User: The target, a TNase-like domain-containing protein from a viral metagenome, poses a mixed chemical problem: exposed backbone needs hydrogen-bond partners, aromatic rings need cover, and charged side chains lie nearby.

Target sequence: MGICTSICTLTIPFDENTKYPTYVPEITRGRVIKVYDGDTITILGRVKNSSTLYKFSVRLNRIDCPEMRTKDLKEKFVATKARDFVAELTLQKIVTLKNVGLDKYGRLLAHVYIGKRCINSELIERNLAVSYDGGTKHVPDDWEAYWKKKN

Starting minibinder, 77 residues: QKFLNFKKMTAQELLQALRHLGLSDEQVQQVYIKFQQKFQQLLEEEDDDDESDEERYAKQNEQILQKLFKLIQKLLQ

The two are predicted to dock like this:
Amino acid sequence: MGICTSICTLTIPFDENTKYPTYVPEITRGRVIKVYDGDTITILGRVKNSSTLYKFSVRLNRIDCPEMRTKDLKEKFVATKARDFVAELTLQKIVTLKNVGLDKYGRLLAHVYIGKRCINSELIERNLAVSYDGGTKHVPDDWEAYWKKKN
Amino acid sequence: QKFLNFKKMTAQELLQALRHLGLSDEQVQQVYIKFQQKFQQLLEEEDDDDESDEERYAKQNEQILQKLFKLIQKLLQ
Repeated sequence: MGICTSICTLTIPFDENTKYPTYVPEITRGRVIKVYDGDTITILGRVKNSSTLYKFSVRLNRIDCPEMRTKDLKEKFVATKARDFVAELTLQKIVTLKNVGLDKYGRLLAHVYIGKRCINSELIERNLAVSYDGGTKHVPDDWEAYWKKKN
Repeated sequence: QKFLNFKKMTAQELLQALRHLGLSDEQVQQVYIKFQQKFQQLLEEEDDDDESDEERYAKQNEQILQKLFKLIQKLLQ
């Protein structure tokens, strides 16, 4: 008996010079049902033309929060502050998603709003996150020192 | 000729390829919803504190995409 680890392969015609549209799910709002960390939440929402509620993982776009899963105790302290801030603002509330895309892992990538408040921006303003545009990360050497500048 | 290699693809790349192959928006949405349901199930499992989130997500993505292969084949017929 063999274990099948075969790669599934499809032959397709392909024109290298054609830009193909990127799929973006049509979802703009939902109720936050879980906050995993400062830049990752789960919402319960609907896509266009469906009455069914589904769970979606949402990554807050253009920011990077400190990691919860780290051996650096200073980073973990600030990561907990970031998570708690987002949870206090959003948990069990309806949020609006703007500039919705997908990241490579299939999470929704968005700016997350409660009313006029952009959670992405508020995390940056409080030194609970750094700006991230997909390029080189400029993470603080000392997250706690960074956080204390505003707190 | 180009090949879809499910083991080497990200979720984003797969969904874009499906649209290129002519699946309707509803069919691609069906695949995405199934992906999210499986992704959510794996996120609720206890994880290994020694893995980065990126390592965990990459493993989960590969696992999920392989399980979706039969659904994708059916939709492409």

How does the binder meet this surface?

Reply: It uses a short strand, three helices and their connecting loops. All structures and outcomes here are computed predictions, plausible but not confirmed by measurement. Each variant makes replacements in the template, the best binder so far, and is compared with it.

User: What about F3->S, Y57->W and L76->M? In the strand, F3 lies against target T9 and T11. In helix 3, Y57 meets target Y105 and L76 grazes target L10.

Reply: Predicted binding is weaker, so the template stays. S3 hydrogen-bonds to target T11, W57 contacts target Y105 and R107, and M76 brushes target I12. Losing the F3 ring may cost packing, or tryptophan may fit poorly.

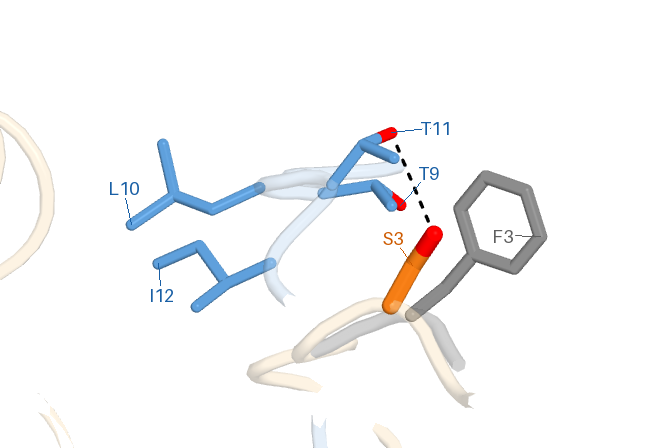
F3->S beside target T9 to I12, with the old side chain gray, the new one orange and target residues blue. Each close-up shows one of several predicted models, with close polar atoms joined by dashes; the text follows the consensus of the predictions, so the two can differ.

User: And Y32->F with Q40->W, in helix 2? Y32 sits among target Y23, P25, F56 and L102 and hydrogen-bonds to the G106 backbone; Q40 touches target K55.

Reply: The pair is predicted to diminish binding and is dropped. F32 keeps its neighbors and adds target L108, but lacks the hydroxyl that bonds to G106. W40 spreads over target T42 and K55 to S57. The extra packing may not repay the lost bond, though neither replacement is tested alone.

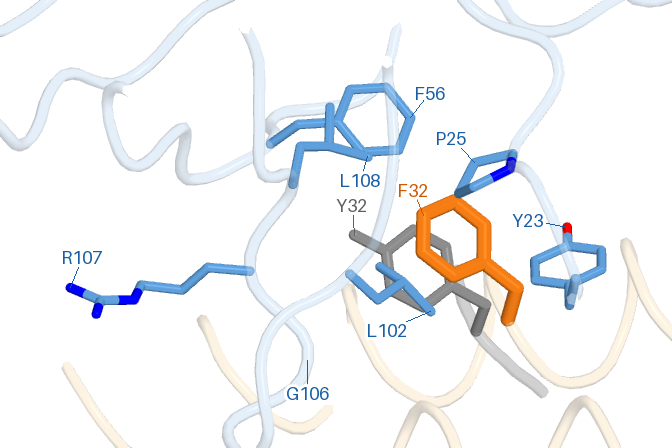
Y32->F among target Y23, P25, F56, L102, G106 and L108.

User: What do H20->Q and L21->N do? In helix 1, H20 hydrogen-bonds to target Y20, and L21 rests on target I12.

Reply: This variant is predicted to bind better and becomes the template. Q20 contacts target F14, D15 and T18, bonding to the D15 backbone, while N21 bonds to the target P13 backbone. The strand pairing also shifts: binder K2 now pairs with target F14, and binder L4 with target I12. Amides suit exposed backbone, and together these may favor the new alignment.

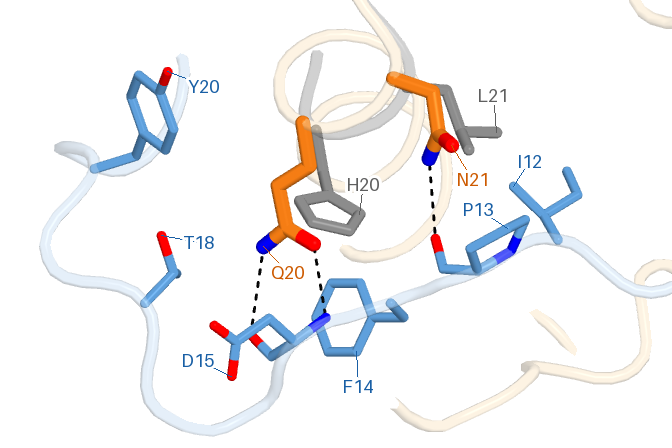
H20->Q and L21->N with target I12 to D15, T18 and Y20.

User: How about L15->Y and S52->V? L15, in helix 1, leans on target Y23; loop residue S52 has no lasting contact.

Reply: Predicted binding is much weaker, and neither is kept. Y15 touches target Y23 and L102, while V52 remains free. Binder M9 and A11 lose their packing against target I12 and Y105, respectively, so the larger ring may displace the start of helix 1.

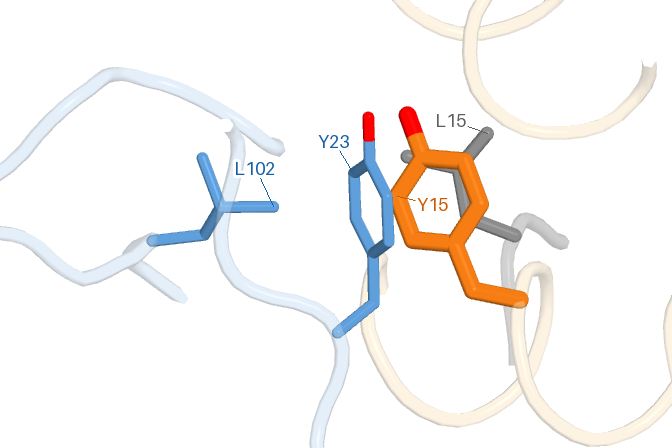
L15->Y beside target Y23 and L102.

User: What happens with K2->R, L43->Q and D47->E? K2 pairs with target F14 and touches E16, L43 in helix 2 has no stable partner, and loop residue D47 forms a salt bridge with target R69.

Reply: They are predicted to boost binding, and all three enter the template. R2 keeps the backbone pairing and adds a salt bridge to target E16. E47 retains target R69 and hydrogen-bonds to Y36, while Q43 skims target K34. The longer charged side chains probably reach their partners more easily, though the credit cannot be divided.

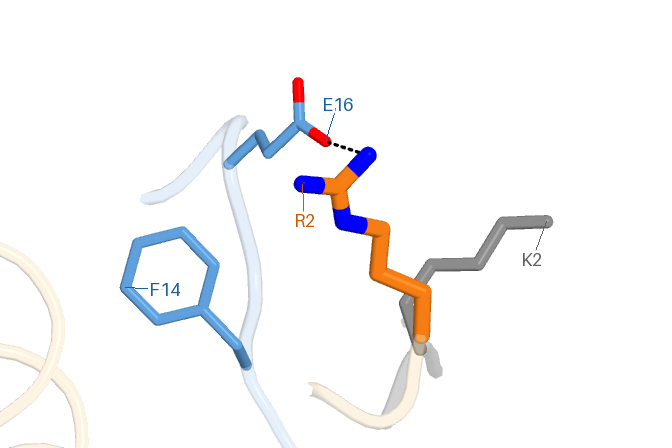
K2->R near target F14 and E16.

User: Consider M9->I, T10->I and A11->I, leading into helix 1. M9 touches target I12, T10 touches target K104, and A11 contacts target Y105 and the K104 backbone.

Reply: Predicted binding is about the same, so the template stands. I9 loses target I12, I10 and I11 both meet target Y105, and the backbone bond to target K104 passes to binder Q12. Gains and losses may cancel.

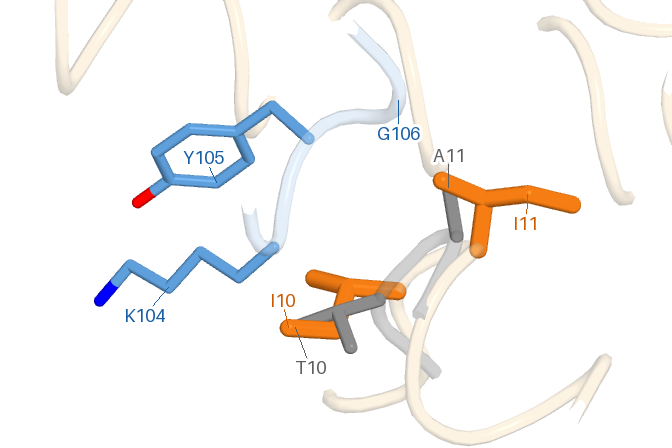
A11->I and T10->I beside target K104, Y105 and G106.

User: And F3->M with E54->D? F3 now lies against target T11 and P13, while E54 in helix 3 grazes target Y105.

Reply: The pair is predicted to leave binding essentially unchanged and is not adopted. M3 keeps both contacts and adds target I12; D54 remains marginal. A flexible nonpolar chain seems able to stand in for the ring.

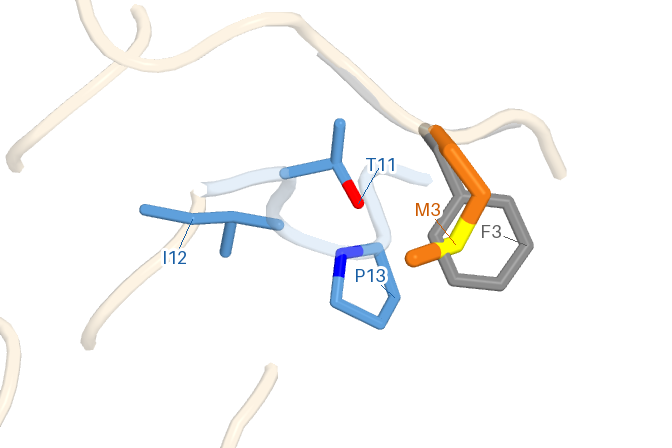
F3->M against target T11, I12 and P13.

User: What of Q1->S and L4->M? Terminal Q1 brushes target P13 and F14; L4 pairs with target I12 and rests against F14.

Reply: Predicted binding holds level, with no change of template. S1 touches target D15, and M4 reproduces leucine's contacts. Strand pairing uses backbone atoms, which probably explains the tolerance for a similar side chain.

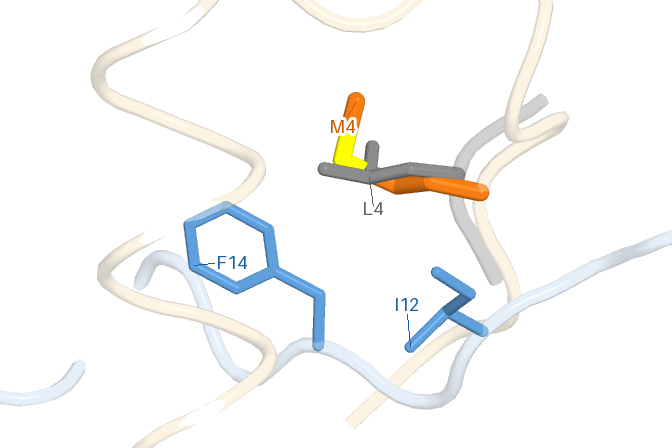
L4->M with target I12 and F14.

User: Suppose L4->M comes with Q40->V and Y57->A. In this template, Q40 touches target K55 and hydrogen-bonds to S57; Y57 contacts target Y105 and hydrogen-bonds to R107.

Reply: That variant is predicted to bind worse and is set aside. V40 contacts target T42 and K55 to S57 without the hydrogen bond, A57 keeps only target Y105, and binder E44 loses its salt bridge to target K55. Since M4 is tolerated in the previous variant, the cost likely comes from position 40, 57 or both.

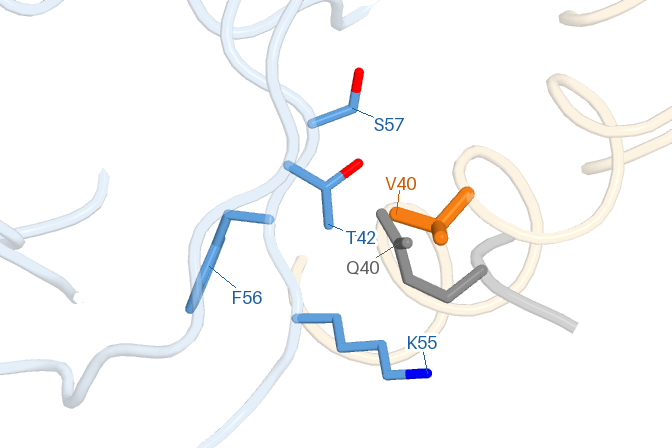
Q40->V among target T42, K55, F56 and S57.

User: How do R19->K and E51->I fare? R19 in helix 1 bonds to the target P21 backbone and touches Y23; loop residue E51 skims target R69.

Reply: There is no clear change in predicted binding, and the template remains. K19 only grazes target P21, while the I51 backbone bonds to target R69. Either the R19 contacts matter little or the loop compensates.

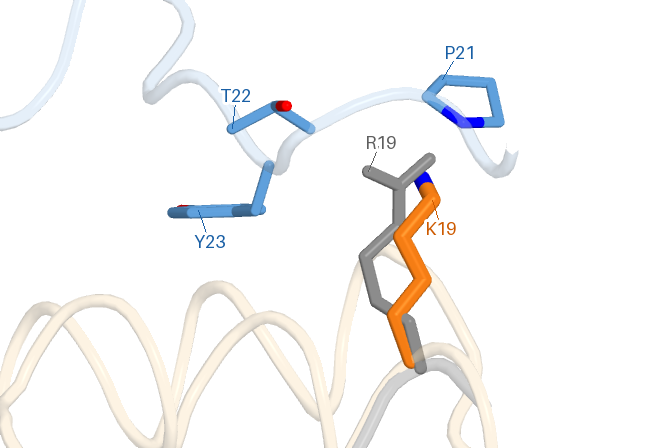
R19->K near target P21, T22 and Y23.

User: What about K7->Y, E13->M and R56->K? Loop residue K7 lies on target I7 and C8, E13 in helix 1 brushes target F14, and R56 in helix 3 hydrogen-bonds to target Y36.

Reply: Together they are predicted to weaken binding and are discarded. Y7 and M13 hardly engage the target, and K56 sits near the like charge of target R69. Target Y36 loses its bonds to binder positions 47 and 56, which may contribute along with the repulsion.

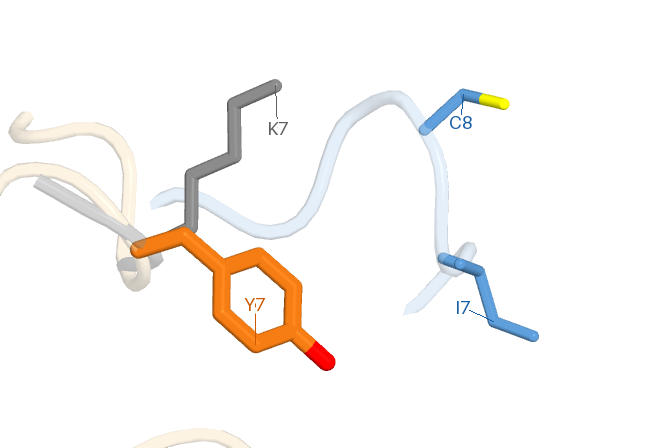
K7->Y beside target I7 and C8.

User: And Q12->P with E54->D? Q12 bonds to the target L102 backbone and touches D103; E54 lies at the edge of target Y105.

Reply: This variant is predicted to bind about as well as the template, which stays. P12 gives up the bond but contacts target D103 and K104, and D54 hydrogen-bonds to target Y105. Proline often fits a helix's first turn, which may explain its acceptance here.

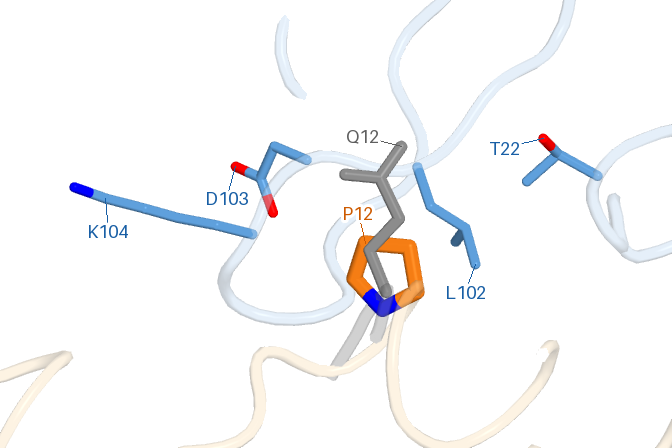
Q12->P with target T22, L102, D103 and K104.

User: What follows from R2->D, E44->S and R56->F? R2 and E44 form salt bridges with target E16 and K55, respectively, and R56 bonds to target Y36.

Reply: Predicted binding is weaker, so none carries forward. D2 keeps its backbone pairing but loses target E16, S44 disengages, and F56 rests against target R69. Removing two complementary charge pairs is a plausible cause, as is losing the Y36 bond.

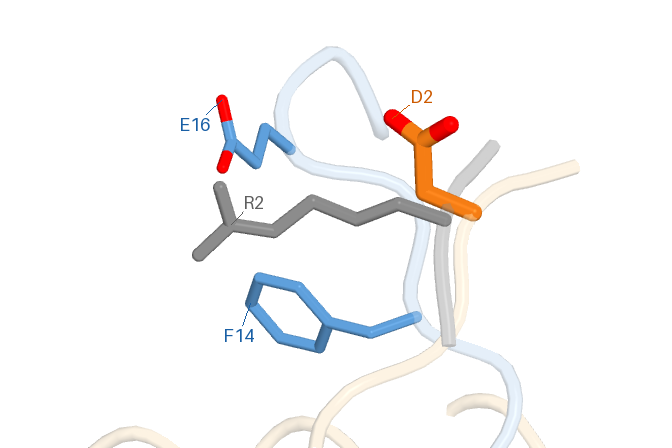
R2->D near target F14 and E16.

User: How about K7->S, E54->I and Y57->W? K7 contacts target I7 and C8, E54 grazes target Y105, and Y57 engages target Y105 and R107.

Reply: The variant is predicted to bind far worse and is dropped. S7 scarcely reaches target C8, I54 meets target Y105, and W57 keeps both neighbors without the hydrogen bond. Binder F39 also loses target R107. Both variants containing W57 fare poorly, suggesting that it is too bulky, although neither isolates it.

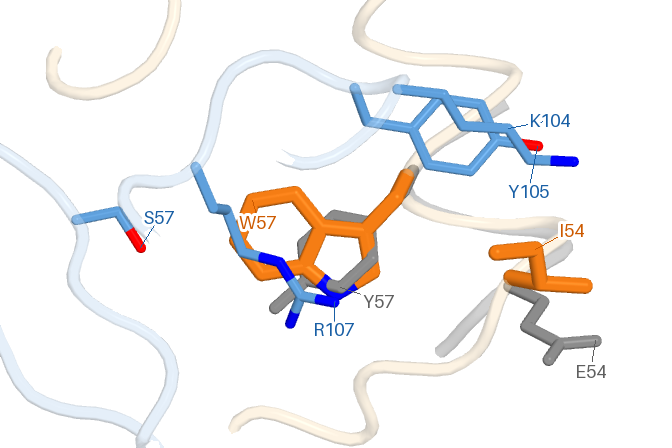
Y57->W and E54->I among target S57, K104, Y105 and R107.

User: And E13->T, Y57->L and L65->M? Y57 has those same partners, E13 brushes target F14, and L65 in helix 3 brushes target I7.

Reply: Predicted binding is comparable, leaving the template in place. T13 rests on target F14, M65 stays peripheral, and L57 retains only target Y105. The bond to target R107 thus seems dispensable, though new bonds from binder E54 to target K104 and Y105 may compensate.

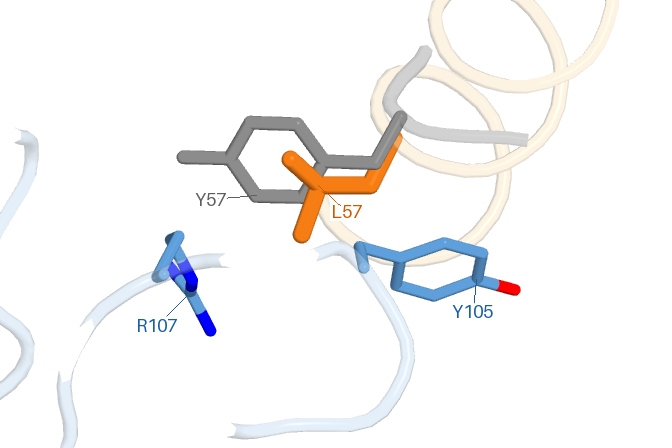
Y57->L beside target Y105 and R107.

User: What do M9->E, F35->A and L65->I do? M9 touches target I12, F35 in helix 2 skims target Y105 and G106, and L65 skims target I7.

Reply: They are predicted to diminish binding greatly and are not kept. E9 and A35 have no lasting contacts, and I65 grazes target C8 and L10. These direct changes explain little, since the I9 variant loses target I12 without penalty. The new charge or the missing ring may instead disturb the binder's own core.

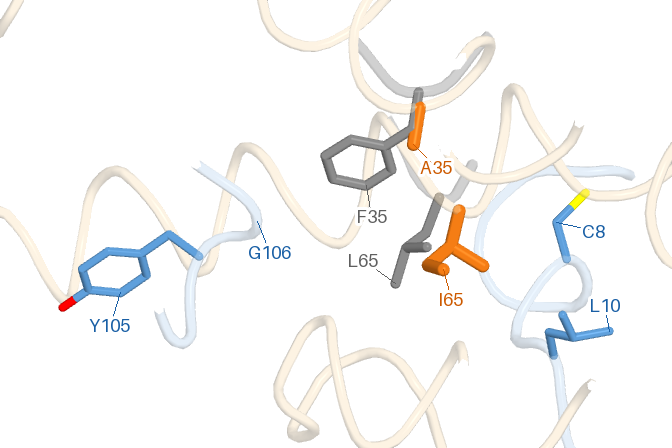
F35->A and L65->I with target C8, L10, Y105 and G106.

User: What about V28->A and F69->L? V28 in helix 2 touches target Y23; F69 in helix 3 covers target S6, I7 and L10.

Reply: The pair is predicted to weaken binding, so the template holds. A28 still meets target Y23, while L69 keeps target I7 and L10 but loses S6. The smaller side chains probably fill their spaces less completely.

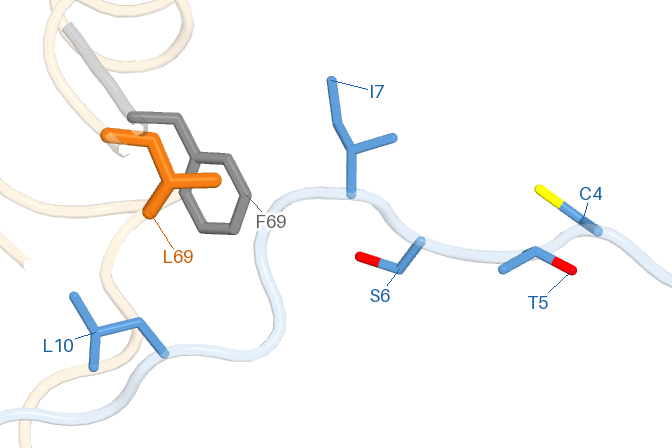
F69->L near target S6, I7 and L10.

User: Which design is best overall, and what does this target want?

Reply: The best carries K2->R, H20->Q, L21->N, L43->Q and D47->E. It is predicted to bind far better than the starting design, with a confidently modelled interface.

Final sequence: QRFLNFKKMTAQELLQALRQNGLSDEQVQQVYIKFQQKFQQLQEEEEDDDESDEERYAKQNEQILQKLFKLIQKLLQ

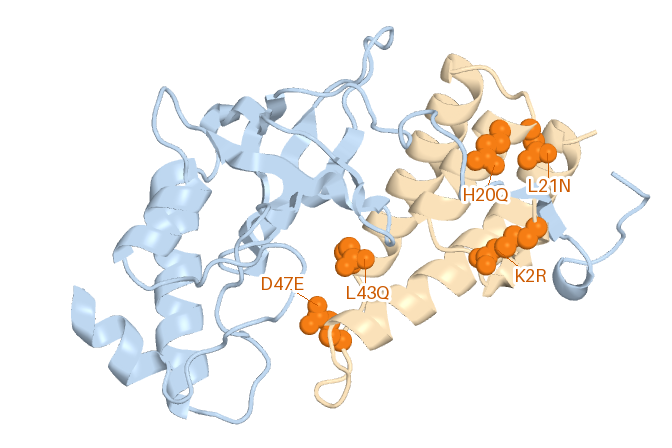
The final complex, with the target pale blue, the binder pale orange and side chains that differ from the start as orange spheres.

The predictions favor satisfying the target's exposed backbone: binder positions 2 and 4 pair with target F14 and I12, and amides at 20 and 21 bond to target D15 and P13. They also favor complementary charges, with binder R2, E44 and E47 facing target E16, K55 and R69, and with binder E47 and R56 bonding to target Y36.

On the aromatic surface, the favored binder keeps Y32, whose hydroxyl reaches target G106, with L15 and V28 against target Y23 and polar Q40 beside target S57. Tyrosine or leucine at binder position 57 suits target Y105, while binder K7 and F69 cover the segment around target I7.

Because the replacements come in groups, the warnings are tentative. The predictions disfavor larger rings at binder positions 15, 40 and 57, smaller side chains at 28, 35 and 69, and giving up the salt bridges at 2 and 44.